# Design review: a nanobody against a NIPSNAP domain-containing protein

Target, a NIPSNAP domain-containing protein: MLTCIIRYDIDPTKRAAFEQYARNWGQCIPRNGADLIGYFSPREGSSTLAYGIYNIDDLAAYERYRASLAADPLGRENYEFAMTEKFIRAEDRTWLARVDQG

Starting nanobody, numbered sequentially along the chain: EVQLVESGGGVVQPGGSLRLSCAASGFDILLYPLYWYRQAAGIERELIASINIFDYTKYVDSVKGRFTISRDNSENTMYLQMNSLRAEDTGLYYCAKSRIQSSRPNDLSEEDVDVWGQGTLVTVSS

Every structure and binding outcome here is computed rather than measured.

## Trial 1

Asp28 to Thr, Ile53 to Leu, Ile100 to Arg and Arg104 to Gly in the nanobody are together expected to weaken binding. Arg100 adds a salt bridge to target Asp92, but Gly104 gives up the packing and backbone-directed hydrogen bonds to target Ile88 and Arg89. Binder Gln101 and Ser103 also lose backbone hydrogen bonds, suggesting a looser CDR3 loop. The starting design remains the current lead.

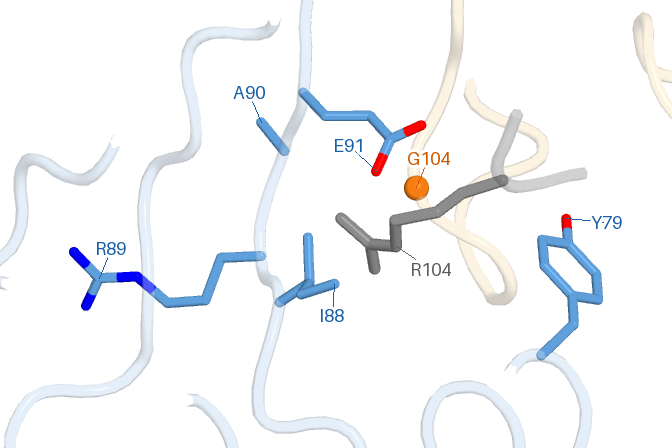
Arg104 to Gly near target Ile88 and Arg89, with the old side chain gray, the new one orange and target residues blue. Throughout, dashed lines are the polar contacts of just the one model drawn; only those that persist from model to model count as bonds in the text.

## Trial 2

Compared with the current lead, the Arg104 to Leu and Asn106 to Leu variant is predicted to bind better. Leu104 exchanges arginine's hydrogen bonds for packing against target Ile88, Ala90 and Glu91, so this patch seems to suit a nonpolar side chain. Position 106 makes no lasting contact on either side of this comparison. Both mutations are carried forward.

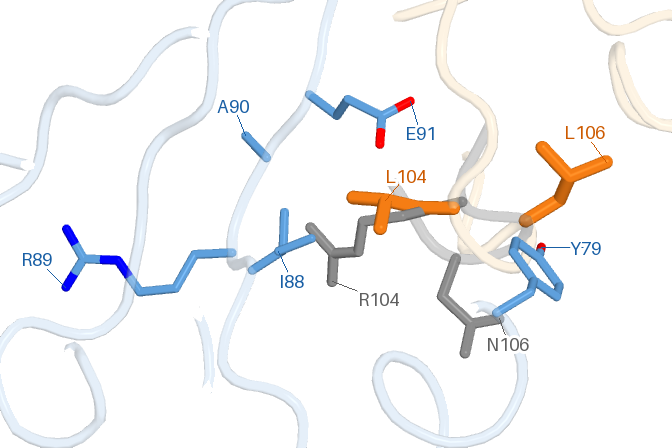
Arg104 to Leu and Asn106 to Leu, with target Ile88, Ala90 and Glu91.

## Trial 3

The model says that Asp28 to Pro, Phe54 to Ser and Val113 to Ile strengthen the interface. Where Phe54 lies against target Arg66 and Tyr79, serine hydrogen-bonds to that arginine, and binder Ser103 gains a hydrogen bond to the tyrosine. Pro28 only grazes target Leu59, and Ile113 makes no stable contact. Ser54 is a plausible contributor, though it is not tested alone. All three join the current lead.

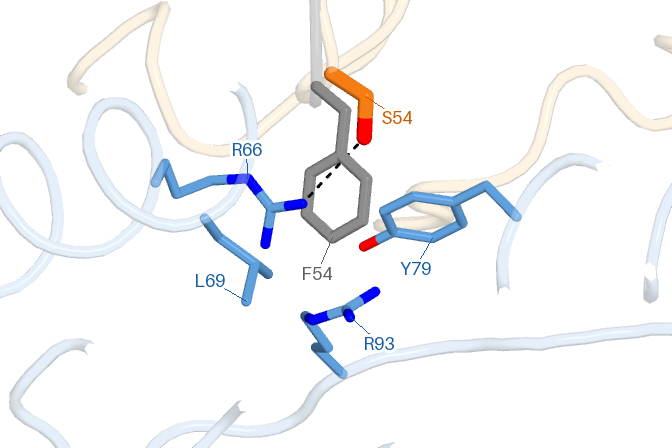
Phe54 to Ser beside target Arg66 and Tyr79.

## Trial 4

In this binder, Ile53 to Gly with Ser54 to Asp sharply reduces predicted binding. Asp54 forms a salt bridge with target Arg66, but Gly53 loses isoleucine's packing against target Arg66 and Arg93. Arginine has a nonpolar stem as well as a charged tip, and pairing one charge apparently cannot compensate for uncovering these side chains.

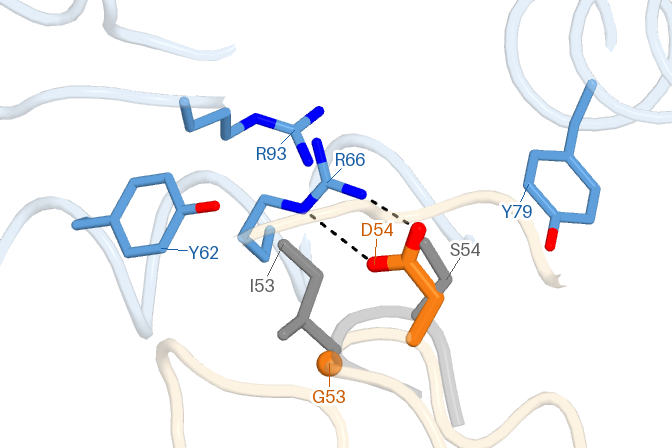
Ile53 to Gly and Ser54 to Asp near target Arg66 and Arg93.

## Trial 5

With Ser54 to Leu and Pro105 to Leu, computed binding strength shrinks. Leu54 has no hydroxyl to bond with target Arg66 and only brushes it, while Leu105 loses proline's contact with target Met83. Binder Ser103 also loses its hold on target Tyr79. Either mutation could be responsible.

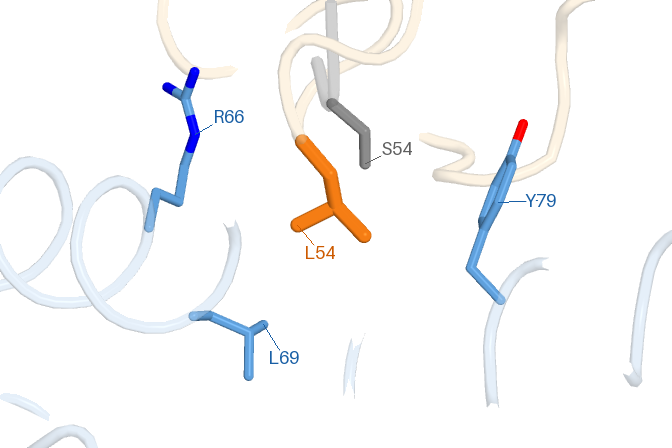
Ser54 to Leu with target Arg66, Leu69 and Tyr79.

## Trial 6

The Ser102 to Arg, Leu104 to Tyr and Pro105 to Met variant is predicted to perform worse than the current lead. Position 102 loses its hydrogen bond to target Glu91, and position 104 leaves target Tyr79, Ala82 and Ile88 for Lys86. Met105 loses proline's packing with target Met83. The nanobody shifts and its Gln101 loses backbone hydrogen bonds, perhaps because the bulkier loop no longer fits.

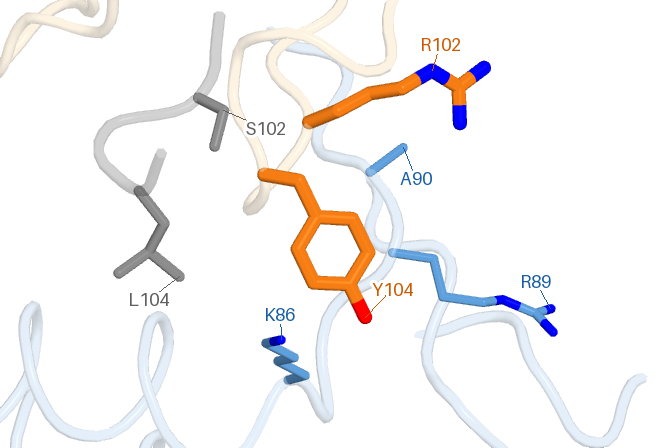
Leu104 to Tyr and Ser102 to Arg near target Lys86 and Ala90, with the old binder laid onto the new pose.

## Trial 7

There is reason to expect weaker binding from Pro28 to Thr, Ser54 to Phe and Pro105 to Ile. The restored phenylalanine rests against target Arg66 and Leu69 but cannot make serine's hydrogen bond. Ile105 keeps contact with target Met83 and adds a backbone hydrogen bond to target Tyr79, while position 28 stays marginal. This points tentatively to position 54.

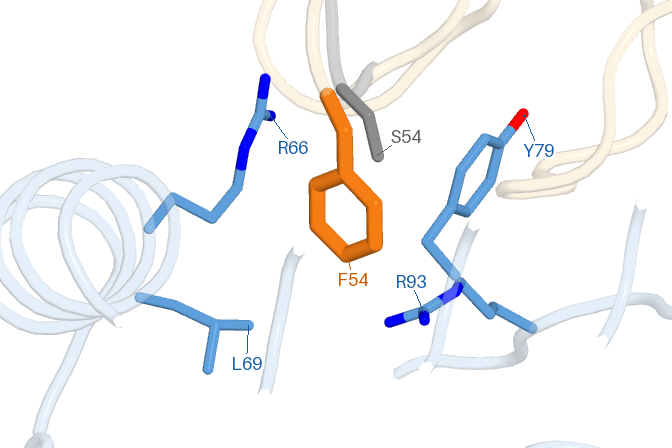
Ser54 to Phe beside target Arg66 and Leu69.

## Trial 8

Set against the current lead, Ile53 to Leu, Ile100 to Arg, Leu104 to Gly and Leu106 to Asn give far worse predicted binding. Leu53 preserves the packing and Arg100 again pairs with target Asp92. However, Gly104 abandons the nonpolar patch, and Asn106 loses the contact that Leu106 makes with target Ala90 in the current lead. The binder shifts, plausibly for want of these CDR3 anchors.

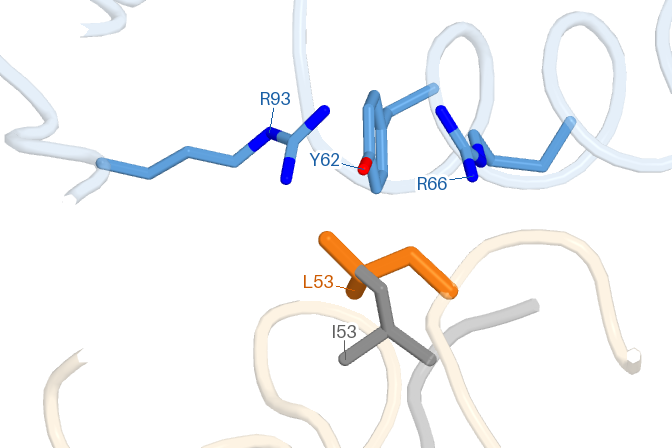
Ile53 to Leu with target Tyr62, Arg66 and Arg93.

## Trial 9

According to the model, Ser54 to Gln and Ser103 to Tyr weaken the interface. Gln54 still hydrogen-bonds to target Arg66, so suspicion falls on position 103. There the small serine hydroxyl bonds to target Tyr79, Glu91 and Arg93. Tyrosine keeps the backbone bond but trades this side-chain network for packing against target Trp25 and Tyr79.

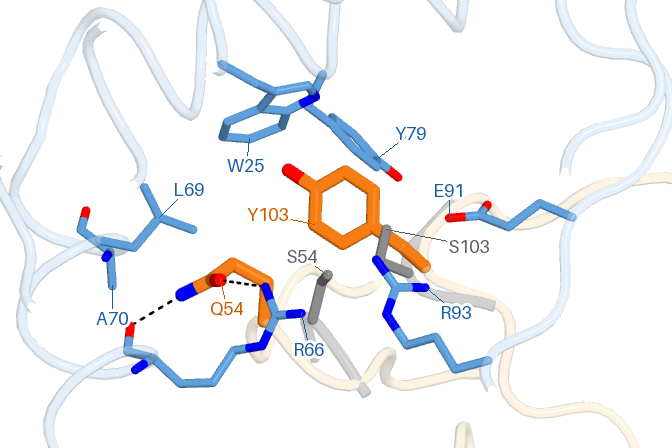
Ser103 to Tyr and Ser54 to Gln among target Trp25, Arg66, Tyr79 and Glu91.

## Trial 10

Ser54 to Leu, Tyr56 to Lys, Lys58 to Asp and Ser109 to Thr reduce modelled binding. Leu54 replaces the hydrogen bond to target Arg66 with packing, and position 56 moves from target Met83 to Tyr79. Binder Ile53 also loses contact with target Arg66. Positions 58 and 109 make no lasting contact, so a poorer CDR2 fit seems likely.

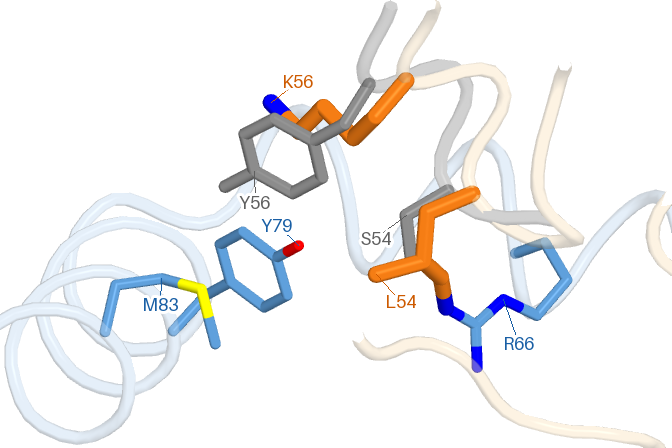
Ser54 to Leu and Tyr56 to Lys near target Arg66, Tyr79 and Met83.

## Trial 11

For Ile100 to Leu, Ser103 to Lys and Leu104 to Asp, predicted binding strength falls steeply. Leu100 still touches target Asp92, but Lys103 leaves serine's hydrogen-bond network for target Arg89, and Asp104 disengages as the binder moves. Burying a carboxylate against target Ala82 and Ile88 would be costly, which may explain part of the decline.

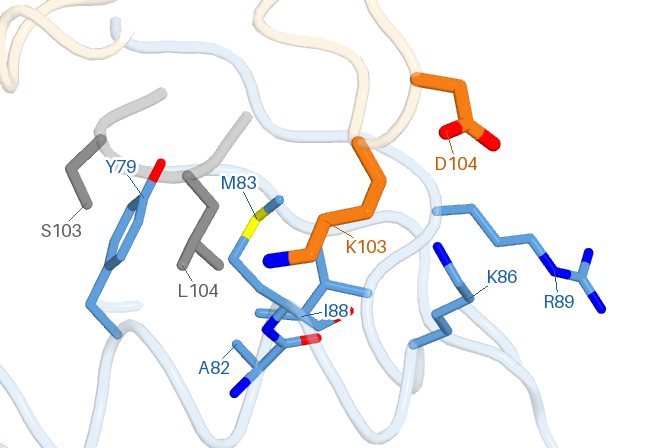
Ser103 to Lys and Leu104 to Asp near target Ala82, Ile88 and Arg89, with the old binder laid onto the new pose.

## Trial 12

The Ser54 to Leu, Pro105 to Leu and Ser109 to Thr variant is expected to underperform the current lead. Leu54 touches target Arg66 without serine's hydrogen bond, and binder Ile53 again loses that arginine. Leu105 only skims target Tyr79 and Met83, and Thr109 stays unengaged. The result echoes trial 5.

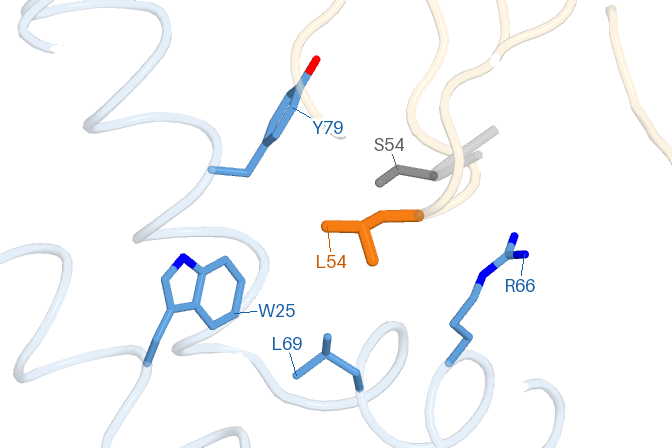
Ser54 to Leu with target Trp25, Arg66, Leu69 and Tyr79.

## Trial 13

Leu30 to Phe, Ile53 to Tyr, Tyr56 to Ile and Ser103 to Lys are expected to make binding much weaker. Phe30 adds contact with target Glu63 and Ile56 switches to target Tyr79, but Tyr53 loses target Arg66. Lys103 hardly reaches target Glu91, despite the opposite charge. As in trial 11, losing serine's hydrogen bonds is a likely cost.

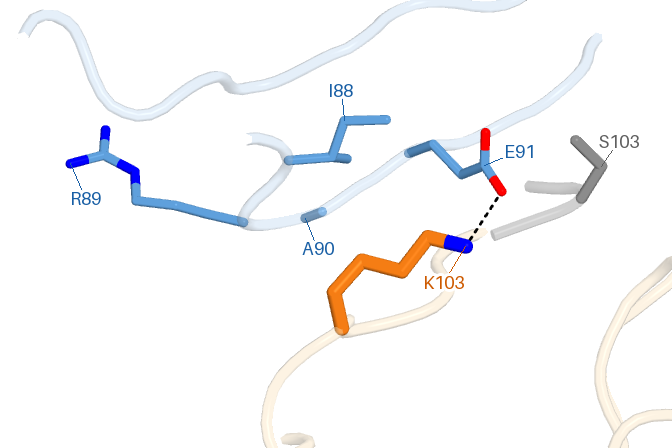
Ser103 to Lys near target Ala90 and Glu91, with the old binder laid onto the new pose.

## Trial 14

The Gln101 to Asn and Ser102 to Tyr variant is computed to bind far worse than the current lead. Asn101 retains backbone bonds to target Asp92 and Arg93 but, being one carbon shorter, loses the hydrogen bond to target Trp95. Tyr102 touches target Glu91 without serine's hydrogen bond. Neighbouring binder Ser103 and Leu104 also lose bonds, suggesting that this stretch needs precise geometry.

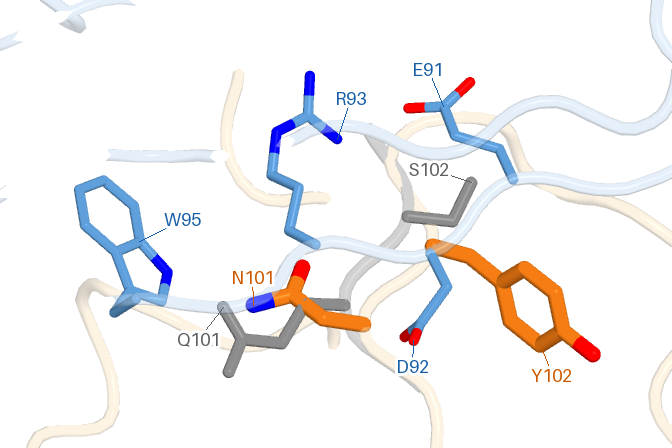
Gln101 to Asn and Ser102 to Tyr along target Glu91, Asp92, Arg93 and Trp95.

## Trial 15

In the model, Ser54 to Tyr, Tyr56 to Trp, Leu104 to Tyr and Leu106 to Ile greatly weaken the interface. The larger rings all find partners: Tyr54 hydrogen-bonds to target Arg93, Trp56 meets target Tyr79, and Tyr104 covers the nonpolar patch. Yet position 54 loses its hydrogen bond to target Arg66, position 104 its backbone bond to target Glu91, and position 106 its contact with target Ala90. Aromatic bulk seems a poor substitute.

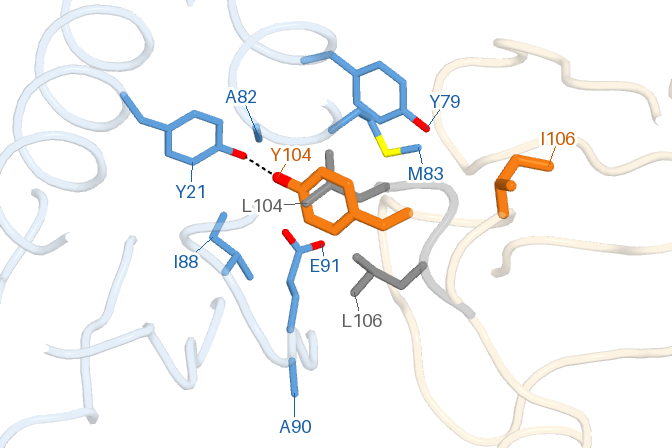
Leu104 to Tyr and Leu106 to Ile near target Tyr79, Met83, Ile88 and Ala90.

## Trial 16

Ser54 to Leu with Leu106 to Arg lowers predicted binding. Leu54 lies against target Arg66 and Tyr79, again without serine's hydrogen bond, and binder Ile53 loses its packing with that arginine. Arg106 has only glancing contact with target Arg89 and Ala90, where leucine rests against the alanine. Both changes may contribute.

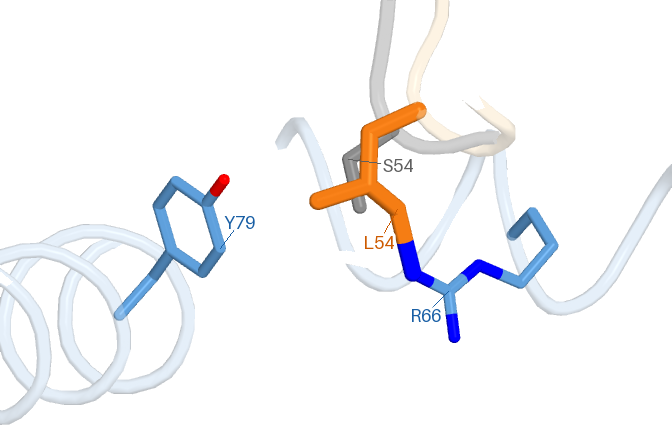
Ser54 to Leu beside target Arg66 and Tyr79.

## Trial 17

With Leu31 to Arg, Arg99 to Ala, Gln101 to Tyr and Leu104 to Met, computed binding strength drops sharply. The variant cannot be placed reliably on the target, so its contacts are unknown. In the current lead, Leu31 sits against target Leu59, Tyr62 and Trp95, and Gln101 bonds to the same tryptophan. Introducing a charge and a bulky ring there could disrupt both.

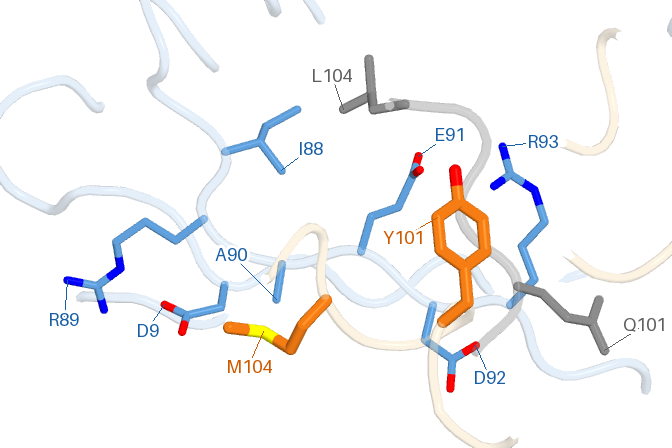
Gln101 to Tyr and Leu104 to Met near target Ile88, Glu91 and Arg93, with the variant laid onto the earlier design's pose.

## Trial 18

The Pro105 to Leu and Leu106 to Gly variant is predicted to fare worse than the current lead. Leu105 trades packing with target Met83 for a backbone hydrogen bond to target Tyr79, and Gly106 loses target Ala90. Removing a proline while adding a glycine next to it may also make CDR3 too flexible.

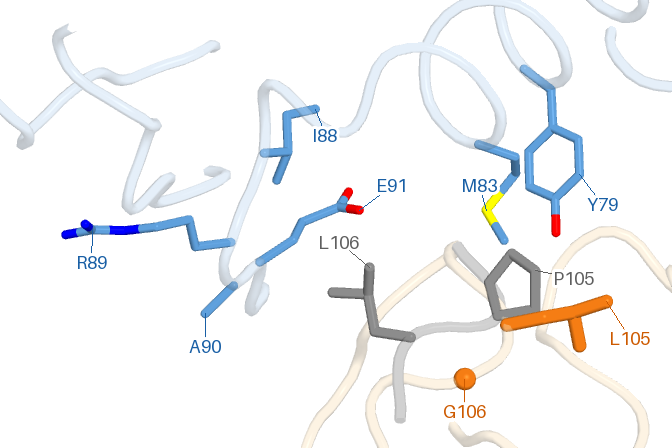
Pro105 to Leu and Leu106 to Gly near target Tyr79, Met83 and Ala90.

## Trial 19

There is reason to expect that Ile29 to Val, Ile100 to Thr, Pro105 to Leu and Leu108 to Pro make binding stronger. Thr100 keeps contact with target Asp92 and may be a more suitable, polar neighbour for it. Val29, Leu105 and Pro108 make no stable contact. Binder Asn52 and Ser54 gain contacts with target Tyr79, but some CDR3 hydrogen bonds disappear, so the contacts do not clearly explain the gain. All four mutations are kept.

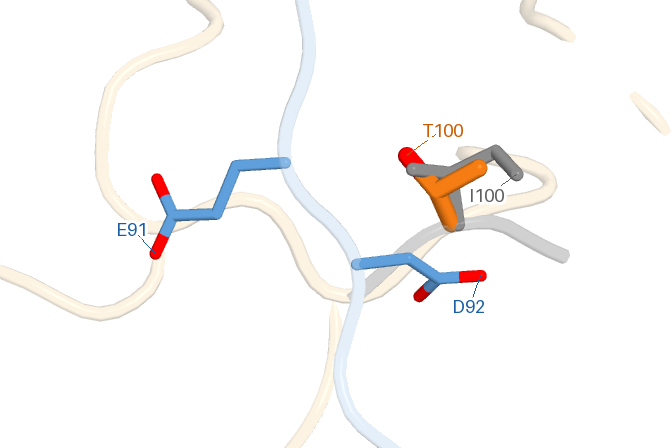
Ile100 to Thr beside target Glu91 and Asp92.

## What the predictions favor

The best design combines the mutations of trials 2, 3 and 19 and is predicted to bind far better than the start, with a confidently modelled interface.

Final nanobody: EVQLVESGGGVVQPGGSLRLSCAASGFPVLLYPLYWYRQAAGIERELIASINISDYTKYVDSVKGRFTISRDNSENTMYLQMNSLRAEDTGLYYCAKSRTQSSLLLDPSEEDIDVWGQGTLVTVSS

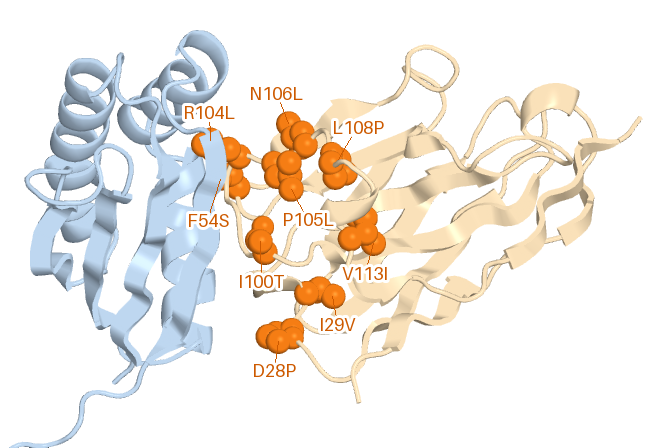
The final complex, with the target pale blue, the binder pale orange and side chains that differ from the start as orange spheres.

Every trial changes several residues, so preferences at single positions are inferences. In CDR3, the predictions favor Gln101, whose backbone bonds to target Asp92 and Arg93 while its side chain reaches target Trp95. They favor a small hydroxyl at 103 for target Glu91, and leucine at 104 against target Tyr79, Ala82, Met83 and Ile88. Leu106 is worth keeping, whereas Pro105 is replaceable in at least one context.

In CDR1, Leu30 and Leu31 supply nonpolar packing around target Tyr62. In CDR2, the favored pair is Ile53 against target Arg66 and Arg93, with a small, polar Ser54 bonding to target Arg66. Binder Asn52 and Tyr56 engage target Tyr79, and framework Asn73 bonds to target Glu63.

The predictions disfavor variants with glycine at binder position 53, 104 or 106, large side chains at 54, 102 or 103, and charge or tyrosine at 104. They also argue against giving up nonpolar packing while adding a salt bridge to target Arg66 or Asp92.